Scientist: This site mixes positive charges, exposed tyrosines and glycine-containing stretches of backbone, so a binder has to reconcile charge pairing with close packing. The target is an ORF6C domain-containing protein from Lysinibacillus: MPVLQQGECRRLRTAIGARIYQLTTIKGAQGPLYKALYSALKERYHVDSYSSIHPKDLQDAIRFVESWKG

The starting antibody Fv has these heavy (HC) and light (LC) variable domains, numbered sequentially along each chain: VH: EVQLVESGGGLVQPGGSLRLSCAASGFTFSSYDMNWVRQAPGKGLEWVSYISKAGSSTYYADSVKGRFTISRDNAKNSLYLQMNSLRAEDTAVYYCARDAKYYYDGSIIDPRTYWGQGTLVTVSS VL: DIVMTQSPLSLPVTPGEPASISCRSSQSLSYEDGDIFLDWYLQKPGQSPQLLIYLASNRASGVPDRFSGSGSGTDFTLKISRVEAEDVGVYYCMQFWDGLTFGQGTRLEIK

In silico complex, binder last:
Amino acid sequence: MPVLQQGECRRLRTAIGARIYQLTTIKGAQGPLYKALYSALKERYHVDSYSSIHPKDLQDAIRFVESWKG
Amino acid sequence: EVQLVESGGGLVQPGGSLRLSCAASGFTFSSYDMNWVRQAPGKGLEWVSYISKAGSSTYYADSVKGRFTISRDNAKNSLYLQMNSLRAEDTAVYYCARDAKYYYDGSIIDPRTYWGQGTLVTVSS
Amino acid sequence: DIVMTQSPLSLPVTPGEPASISCRSSQSLSYEDGDIFLDWYLQKPGQSPQLLIYLASNRASGVPDRFSGSGSGTDFTLKISRVEAEDVGVYYCMQFWDGLTFGQGTRLEIK
Repeated sequence: MPVLQQGECRRLRTAIGARIYQLTTIKGAQGPLYKALYSALKERYHVDSYSSIHPKDLQDAIRFVESWKG
Repeated sequence: EVQLVESGGGLVQPGGSLRLSCAASGFTFSSYDMNWVRQAPGKGLEWVSYISKAGSSTYYADSVKGRFTISRDNAKNSLYLQMNSLRAEDTAVYYCARDAKYYYDGSIIDPRTYWGQGTLVTVSS
Repeated sequence: DIVMTQSPLSLPVTPGEPASISCRSSQSLSYEDGDIFLDWYLQKPGQSPQLLIYLASNRASGVPDRFSGSGSGTDFTLKISRVEAEDVGVYYCMQFWDGLTFGQGTRLEIK
């Protein structure tokens, strides 16, 4: 079953980090948001890790992250 | 030159109150999150409280929740710690500390942290 | 709350020899392969603490390259390749994943 490649994982991680920074810059507050966003991705794509998302879903995953409210 | 100067420490009886102040200079105070950290004599560091740069978010260590209140006045470049219901175990040097400022993409706007010289609070009967 | 545990608590070292300090967290300080929310501080005798290492492995400005940090998950290490007399003091790890918590400190002394 195809999964995200190294470069695709990096693109998604960059989008995740950028979104968390938009939601808060507070030191000590970012960890729970990372946990919640990664959990939301795993739930949305029915995977046990974000790296197991199918490559065809990469752009949808990035759009989901960019609009995620926390 | 960045300076953080704590004041307001002293001797107080258990159950009493003190208000600590920290005067900041040499940087744009309103751009930085701030902390109080304490160190009991001969002991290690203990984080006490955190306040966001705008003052909209505050966090406390479990040992001080409900008794201590962190606040800031950005117009006066000042950080405060109101300490109520003081206990012997609150005896410590209290430091005012400025956090580093980050971008998420791995860039650091200002990687430096600064700590004041501290103010001693002694809680003793 | 995240508990941070350091070892050893006391570390006598002969000048010129390496030193290694361990820090363990009660939960992960990163999510998978993301940034590690851990800093190292040094408090020299009679001084306020100063930042040595940020995000587990990055040296702060002005910190000699004999200092290095590493680790992942819940296990982190600070290494000094050759200890000098000016390195004496207490070393603290601090997590900032959820709240801010210091380890107990490791006192480094010249023997």

Colleague: All structures and binding outcomes here are computed, not measured. In the starting model, both chains surround a target loop carrying Ile26, Lys27 and Gly28, while LC loops CDR-L1 and CDR-L3 reach the neighboring helical surface.

Scientist: Gain, loss or no change from HC Y104Q with LC W97M?

Colleague: A predicted loss. HC Tyr104 packs against target Gly17 and Tyr21, while LC Trp97 covers target Gly31 and Tyr34 and makes a backbone hydrogen bond with Gly31. Both replacements only graze the target, and HC Asp99 loses its salt bridge to target Lys27. Flexible chains may substitute poorly for broad rings, though neither change is isolated.

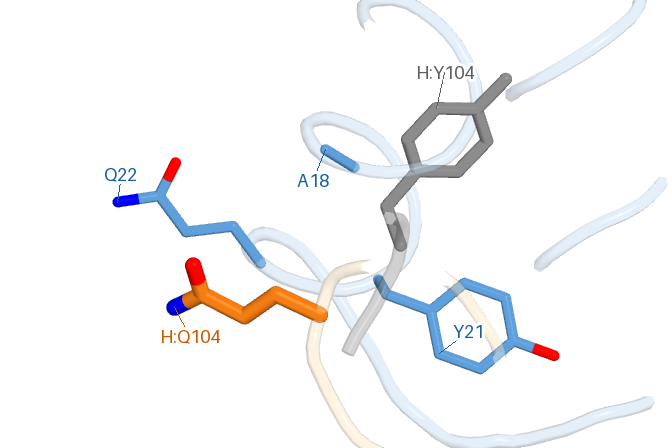
HC Y104Q near target Ala18, Tyr21 and Gln22, with the old binder overlaid on the new pose, the old side chain gray, the new orange and target residues blue. Each close-up shows one of several predicted models, with close polar atoms joined by dashes; a bond that most other predictions lack is treated as absent in the text.

Scientist: Good or bad for binding: HC Y59K with LC Y31R/D33W?

Colleague: Very bad, as modelled. Beforehand, LC Tyr31 contacts target Tyr38 and Lys42, LC Asp33 pairs with target Arg13, and HC Tyr59 skims the target loop. The variant has no reliable pose. Adding positive charges and removing an acid plausibly suits this basic surface poorly.

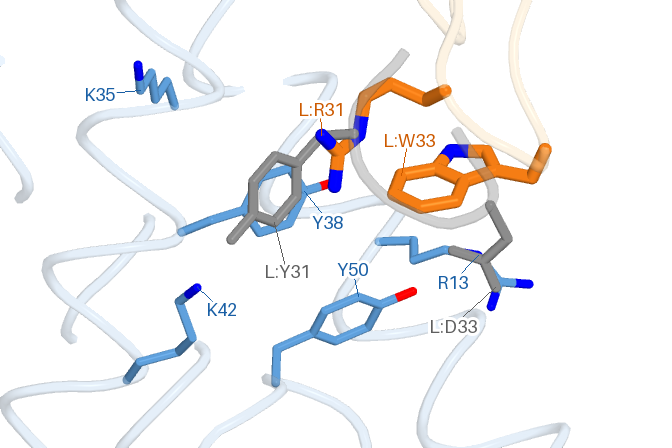
LC Y31R/D33W with target Arg13, Lys35, Tyr38, Lys42 and Tyr50.

Scientist: Is LC D39S worth synthesizing if my goal is tighter binding?

Colleague: No, it is predicted to bind worse. LC Asp39 forms a salt bridge with target Lys27, whereas the shorter, neutral serine makes no consistent contact. New packing by HC Tyr59 apparently cannot make up for the lost charge pair.

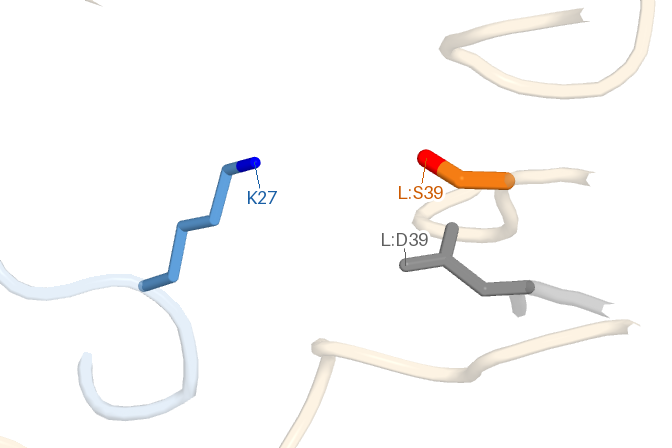
LC D39S with target Lys27.

Scientist: Does LC F96Y/W97I/G99H weaken or strengthen binding?

Colleague: It weakens predicted binding sharply. The original CDR-L3 residues make backbone hydrogen bonds, LC Phe96 and Gly99 with target Gly28, and LC Trp97 with target Gly31. Such a close fit may tolerate little reshaping, but the variant cannot be placed with confidence, so the cause is uncertain.

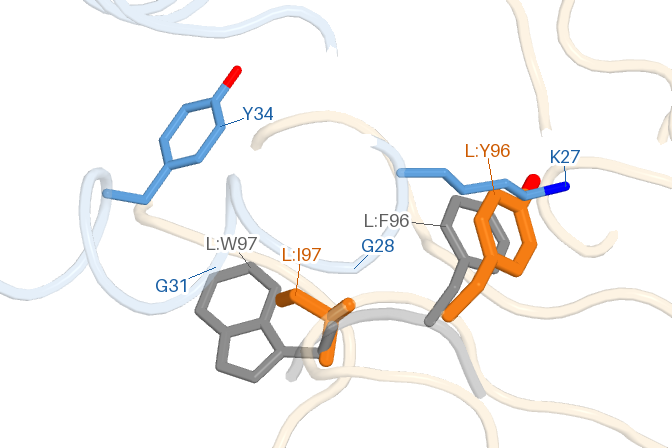
LC F96Y/W97I overlaid on the earlier pose, with target Lys27, Gly28, Gly31 and Tyr34.

Scientist: Does HC Y104R with LC F96G strengthen or weaken the complex?

Colleague: It weakens it in the prediction. This removes the HC ring lying against target Gly17 and Tyr21 and the LC ring against target Lys27. No dependable pose emerges to show which matters more.

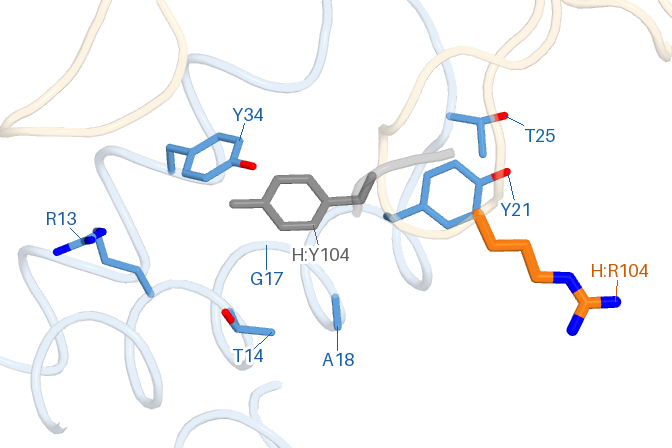
HC Y104R overlaid on the earlier pose, near target Arg13, Gly17, Ala18 and Tyr21.

Scientist: If LC F96S/W97F/D98N were the only difference from the best design so far, would binding remain the same?

Colleague: No, it is expected to decrease. LC Ser96 still touches target Lys27 but lacks the backbone bond to Gly28. LC Phe97 holds target Gly31 but loses Tyr34, and LC Asn98 only brushes target Pro32, which the aspartate packs against. Any of these could contribute.

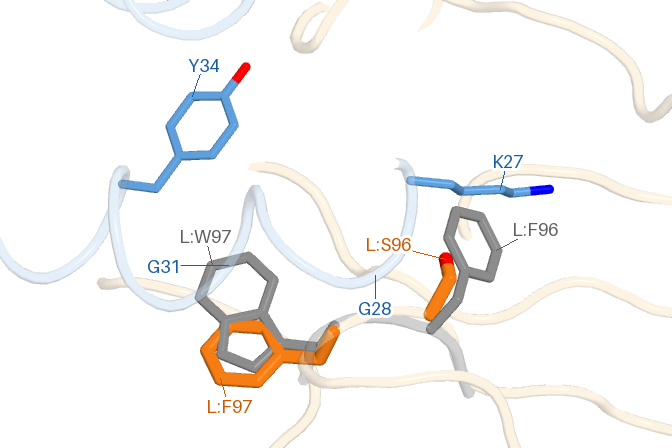
LC F96S/W97F with target Lys27, Gly28, Gly31 and Tyr34.

Scientist: Gain, loss or no change from LC Y31M?

Colleague: A large predicted gain, making this the best design so far. The tyrosine packs against target Tyr38 and hydrogen-bonds to Lys42. Methionine gives up that bond but lies along target Tyr34, Lys35 and Tyr38, and LC Trp97 now reaches Lys35 too. Broader packing on the helix seems to outweigh even the loss of LC Asp33's salt bridge to target Arg13.

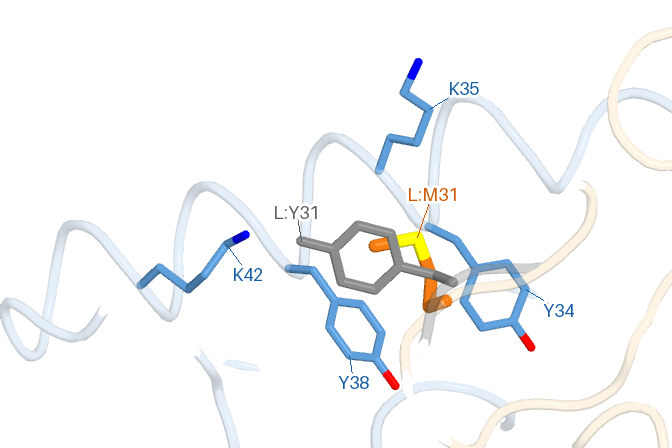
LC Y31M with target Tyr34, Lys35, Tyr38 and Lys42.

Scientist: Good or bad for binding: LC D98N on that methionine design?

Colleague: Neither, by prediction, so the aspartate stays. Both side chains rest against target Pro32, suggesting that this contact needs no charge. LC Trp97 and Leu100 shed some packing without evident cost.

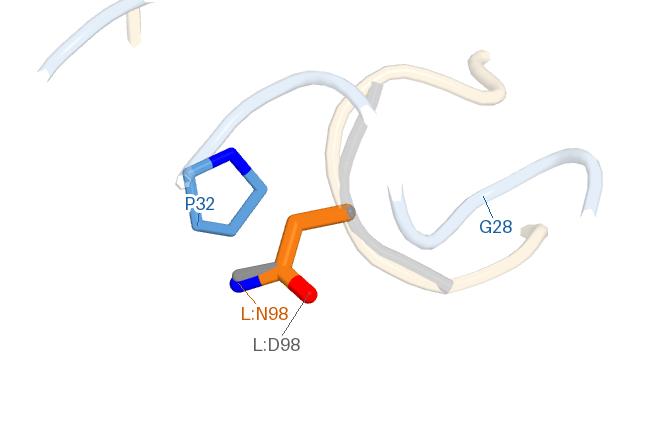
LC D98N with target Gly28 and Pro32.

Scientist: Is LC W97I worth synthesizing for tighter binding?

Colleague: No, its predicted binding is far worse. Tryptophan spans target Gly31, Tyr34 and Lys35, while isoleucine hardly makes contact and loses the backbone bond to Gly31. Hydrogen bonds from LC Glu32, Asp33 and Phe96 vanish too. A flat ring can lie close against a helix at a glycine, which a branched chain probably cannot mimic.

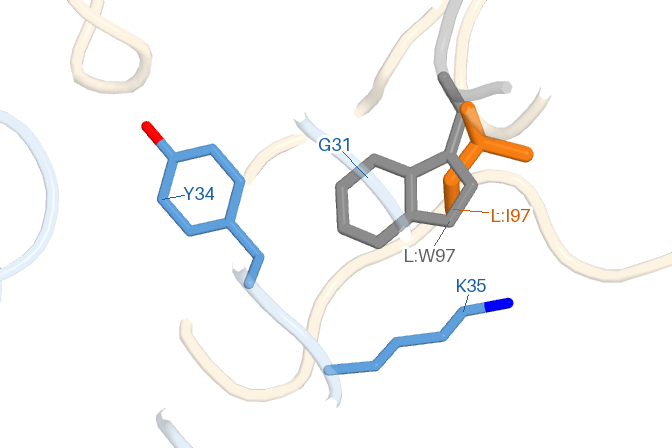
LC W97I with target Gly31, Tyr34 and Lys35.

Scientist: Does LC F96S/W97T weaken or strengthen binding?

Colleague: It weakens modelled binding greatly. Small polar residues replace the rings against target Lys27 and Gly31, and no trustworthy pose results. Losing tryptophan could be enough, given the isoleucine result, but this pair cannot establish that.

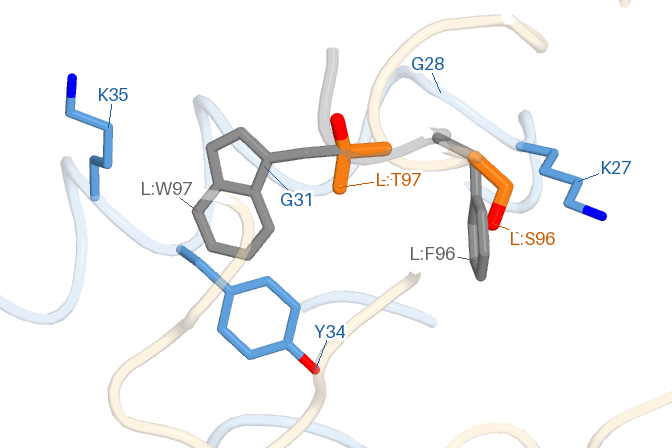
LC F96S/W97T overlaid on the earlier pose, with target Lys27, Gly28, Gly31, Tyr34 and Lys35.

Scientist: Does HC S52R with LC W97Q strengthen or weaken the complex?

Colleague: The predicted complex is much weaker, with an uncertain pose. HC Ser52 only skims target Thr25 in the best design so far, whereas LC Trp97 fits closely against the helix. Its removal is again a suspect, although the bulky arginine may add to the damage.

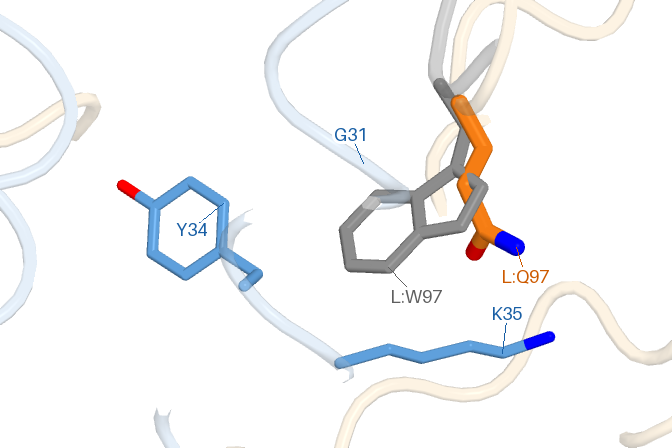
LC W97Q with target Gly31, Tyr34 and Lys35.

Scientist: If HC Y102L with LC M31Y/L100Y were the only difference, would binding remain the same?

Colleague: Yes, it is predicted to stay about level, so none is kept. HC Leu102 packs against target Tyr21 and Lys27, which the tyrosine only grazes. LC Tyr100 keeps leucine's contact with target Lys27 and adds a hydrogen bond to the Gly28 backbone. However, LC position 31 loses target Lys35, and HC Tyr50 loses contacts with the target loop. The effects may cancel.

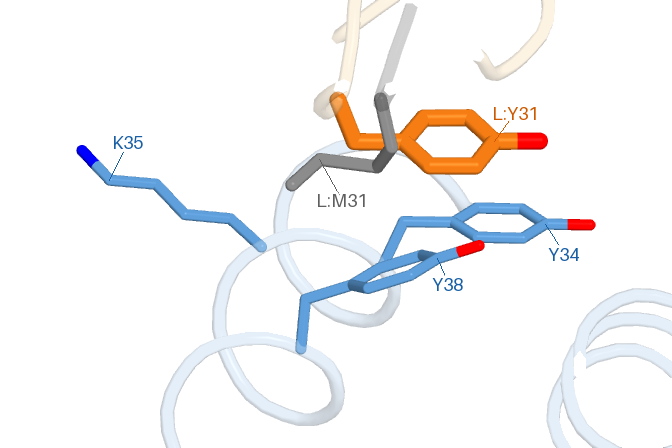
LC M31Y with target Tyr34, Lys35 and Tyr38.

Scientist: Gain, loss or no change from HC K53R?

Colleague: No real change is predicted, and lysine stays. It scarcely touches target Tyr21, and arginine only skims Tyr21 and Thr25. A swap that preserves charge at the rim probably has little to act on.

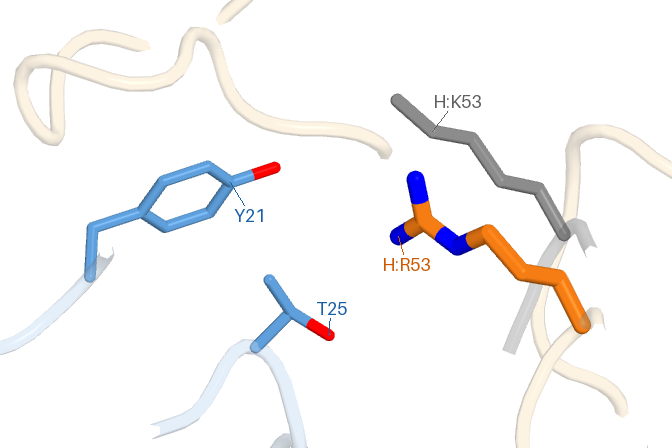
HC K53R with target Tyr21 and Thr25.

Scientist: Good or bad for binding: LC M31Y/D35P/L100Y?

Colleague: Good, in the prediction, and it becomes the best design so far. LC Tyr31 now packs along target Lys35, Tyr38 and Lys42, adding hydrogen bonds to Ser39 and Lys42 that methionine lacks. LC Pro35 meets target Tyr34, where aspartate has no stable contact, and LC Tyr100 again bonds to the target's Gly28 backbone. Proline may stiffen CDR-L1 and seat the tyrosine better, but this variant also retains HC Tyr102, so the comparison does not isolate proline.

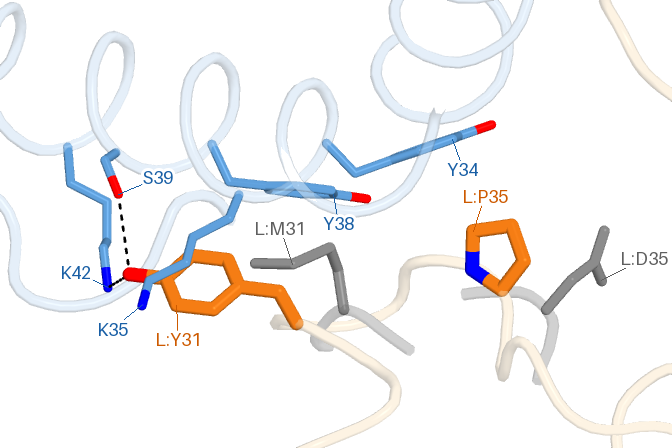
LC M31Y/D35P with target Tyr34, Lys35, Tyr38, Ser39 and Lys42.

Scientist: Is LC Y31H on that design worth synthesizing for tighter binding?

Colleague: No, the model has it binding worse. Histidine keeps the packing against target Lys35 and Tyr38 and the hydrogen bond to Lys42, but loses the Ser39 bond and the packing along Lys42. The smaller ring probably lacks the reach.

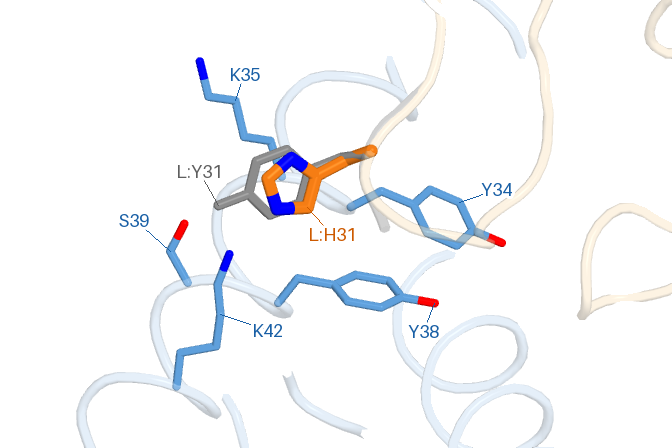
LC Y31H with target Tyr34, Lys35, Tyr38, Ser39 and Lys42.

Scientist: Does LC G34A/F96S weaken or strengthen binding?

Colleague: It strengthens predicted binding, and both are kept. LC Gly34 only grazes target Tyr38, whereas alanine packs against target Tyr34 and Tyr38. LC Ser96 maintains the contact with target Lys27, which LC Phe37 now joins. The added methyl plausibly fills a gap, though the substitutions are not separated. Earlier variants with F96S also lack LC Trp97, which may explain their losses.

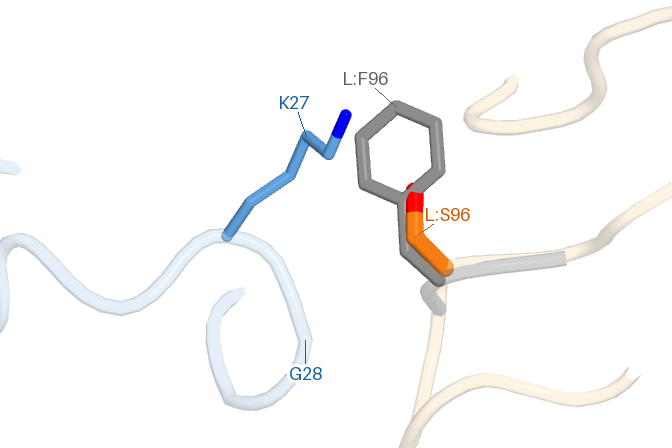
LC F96S with target Lys27 and Gly28.

Scientist: Which design is best overall?

Colleague: That last one, predicted to bind far better than the start, with a confidently modelled interface. It carries LC G34A/D35P/F96S/L100Y, with LC position 31 back at tyrosine and HC unchanged: VH: EVQLVESGGGLVQPGGSLRLSCAASGFTFSSYDMNWVRQAPGKGLEWVSYISKAGSSTYYADSVKGRFTISRDNAKNSLYLQMNSLRAEDTAVYYCARDAKYYYDGSIIDPRTYWGQGTLVTVSS VL: DIVMTQSPLSLPVTPGEPASISCRSSQSLSYEDAPIFLDWYLQKPGQSPQLLIYLASNRASGVPDRFSGSGSGTDFTLKISRVEAEDVGVYYCMQSWDGYTFGQGTRLEIK

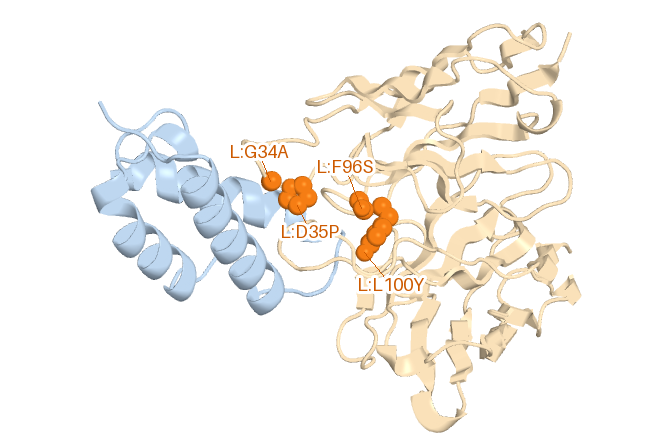
The final complex, with the target pale blue, the binder pale orange and side chains that differ from the start as orange spheres.

Scientist: What does this target want from a binder?

Colleague: The predictions favor surrounding target Lys27 with acids and aromatic rings. In the final model, HC Asp99 supplies the salt bridge, and HC Tyr102, LC Phe37 and LC Tyr100 supply rings. LC Asp39 is worth retaining too, although its bridge is not among the final contacts. HC Tyr50 and Tyr59 cover target Ile26, while LC Gly99 and Tyr100 bond to the Gly28 backbone.

On the helix, they favor tryptophan at LC 97 against target Gly31, and a side chain at LC 31 long enough to span Lys35 and Tyr38, either methionine or tyrosine depending on its neighbors. Compact nonpolar residues at LC 34 and 35 fit against the target's tyrosines, and LC Glu32 and Asp33 pair with target Lys42 and Arg13. LC 96 can be small, and conservative swaps at LC 98 or HC 53 change little.

Above all, the predictions argue against replacing LC Trp97, since every variant without it fares worse. They also disfavor serine at LC 39, histidine at LC 31 and, less certainly, removing HC Tyr104 or adding positive charge to this already basic site.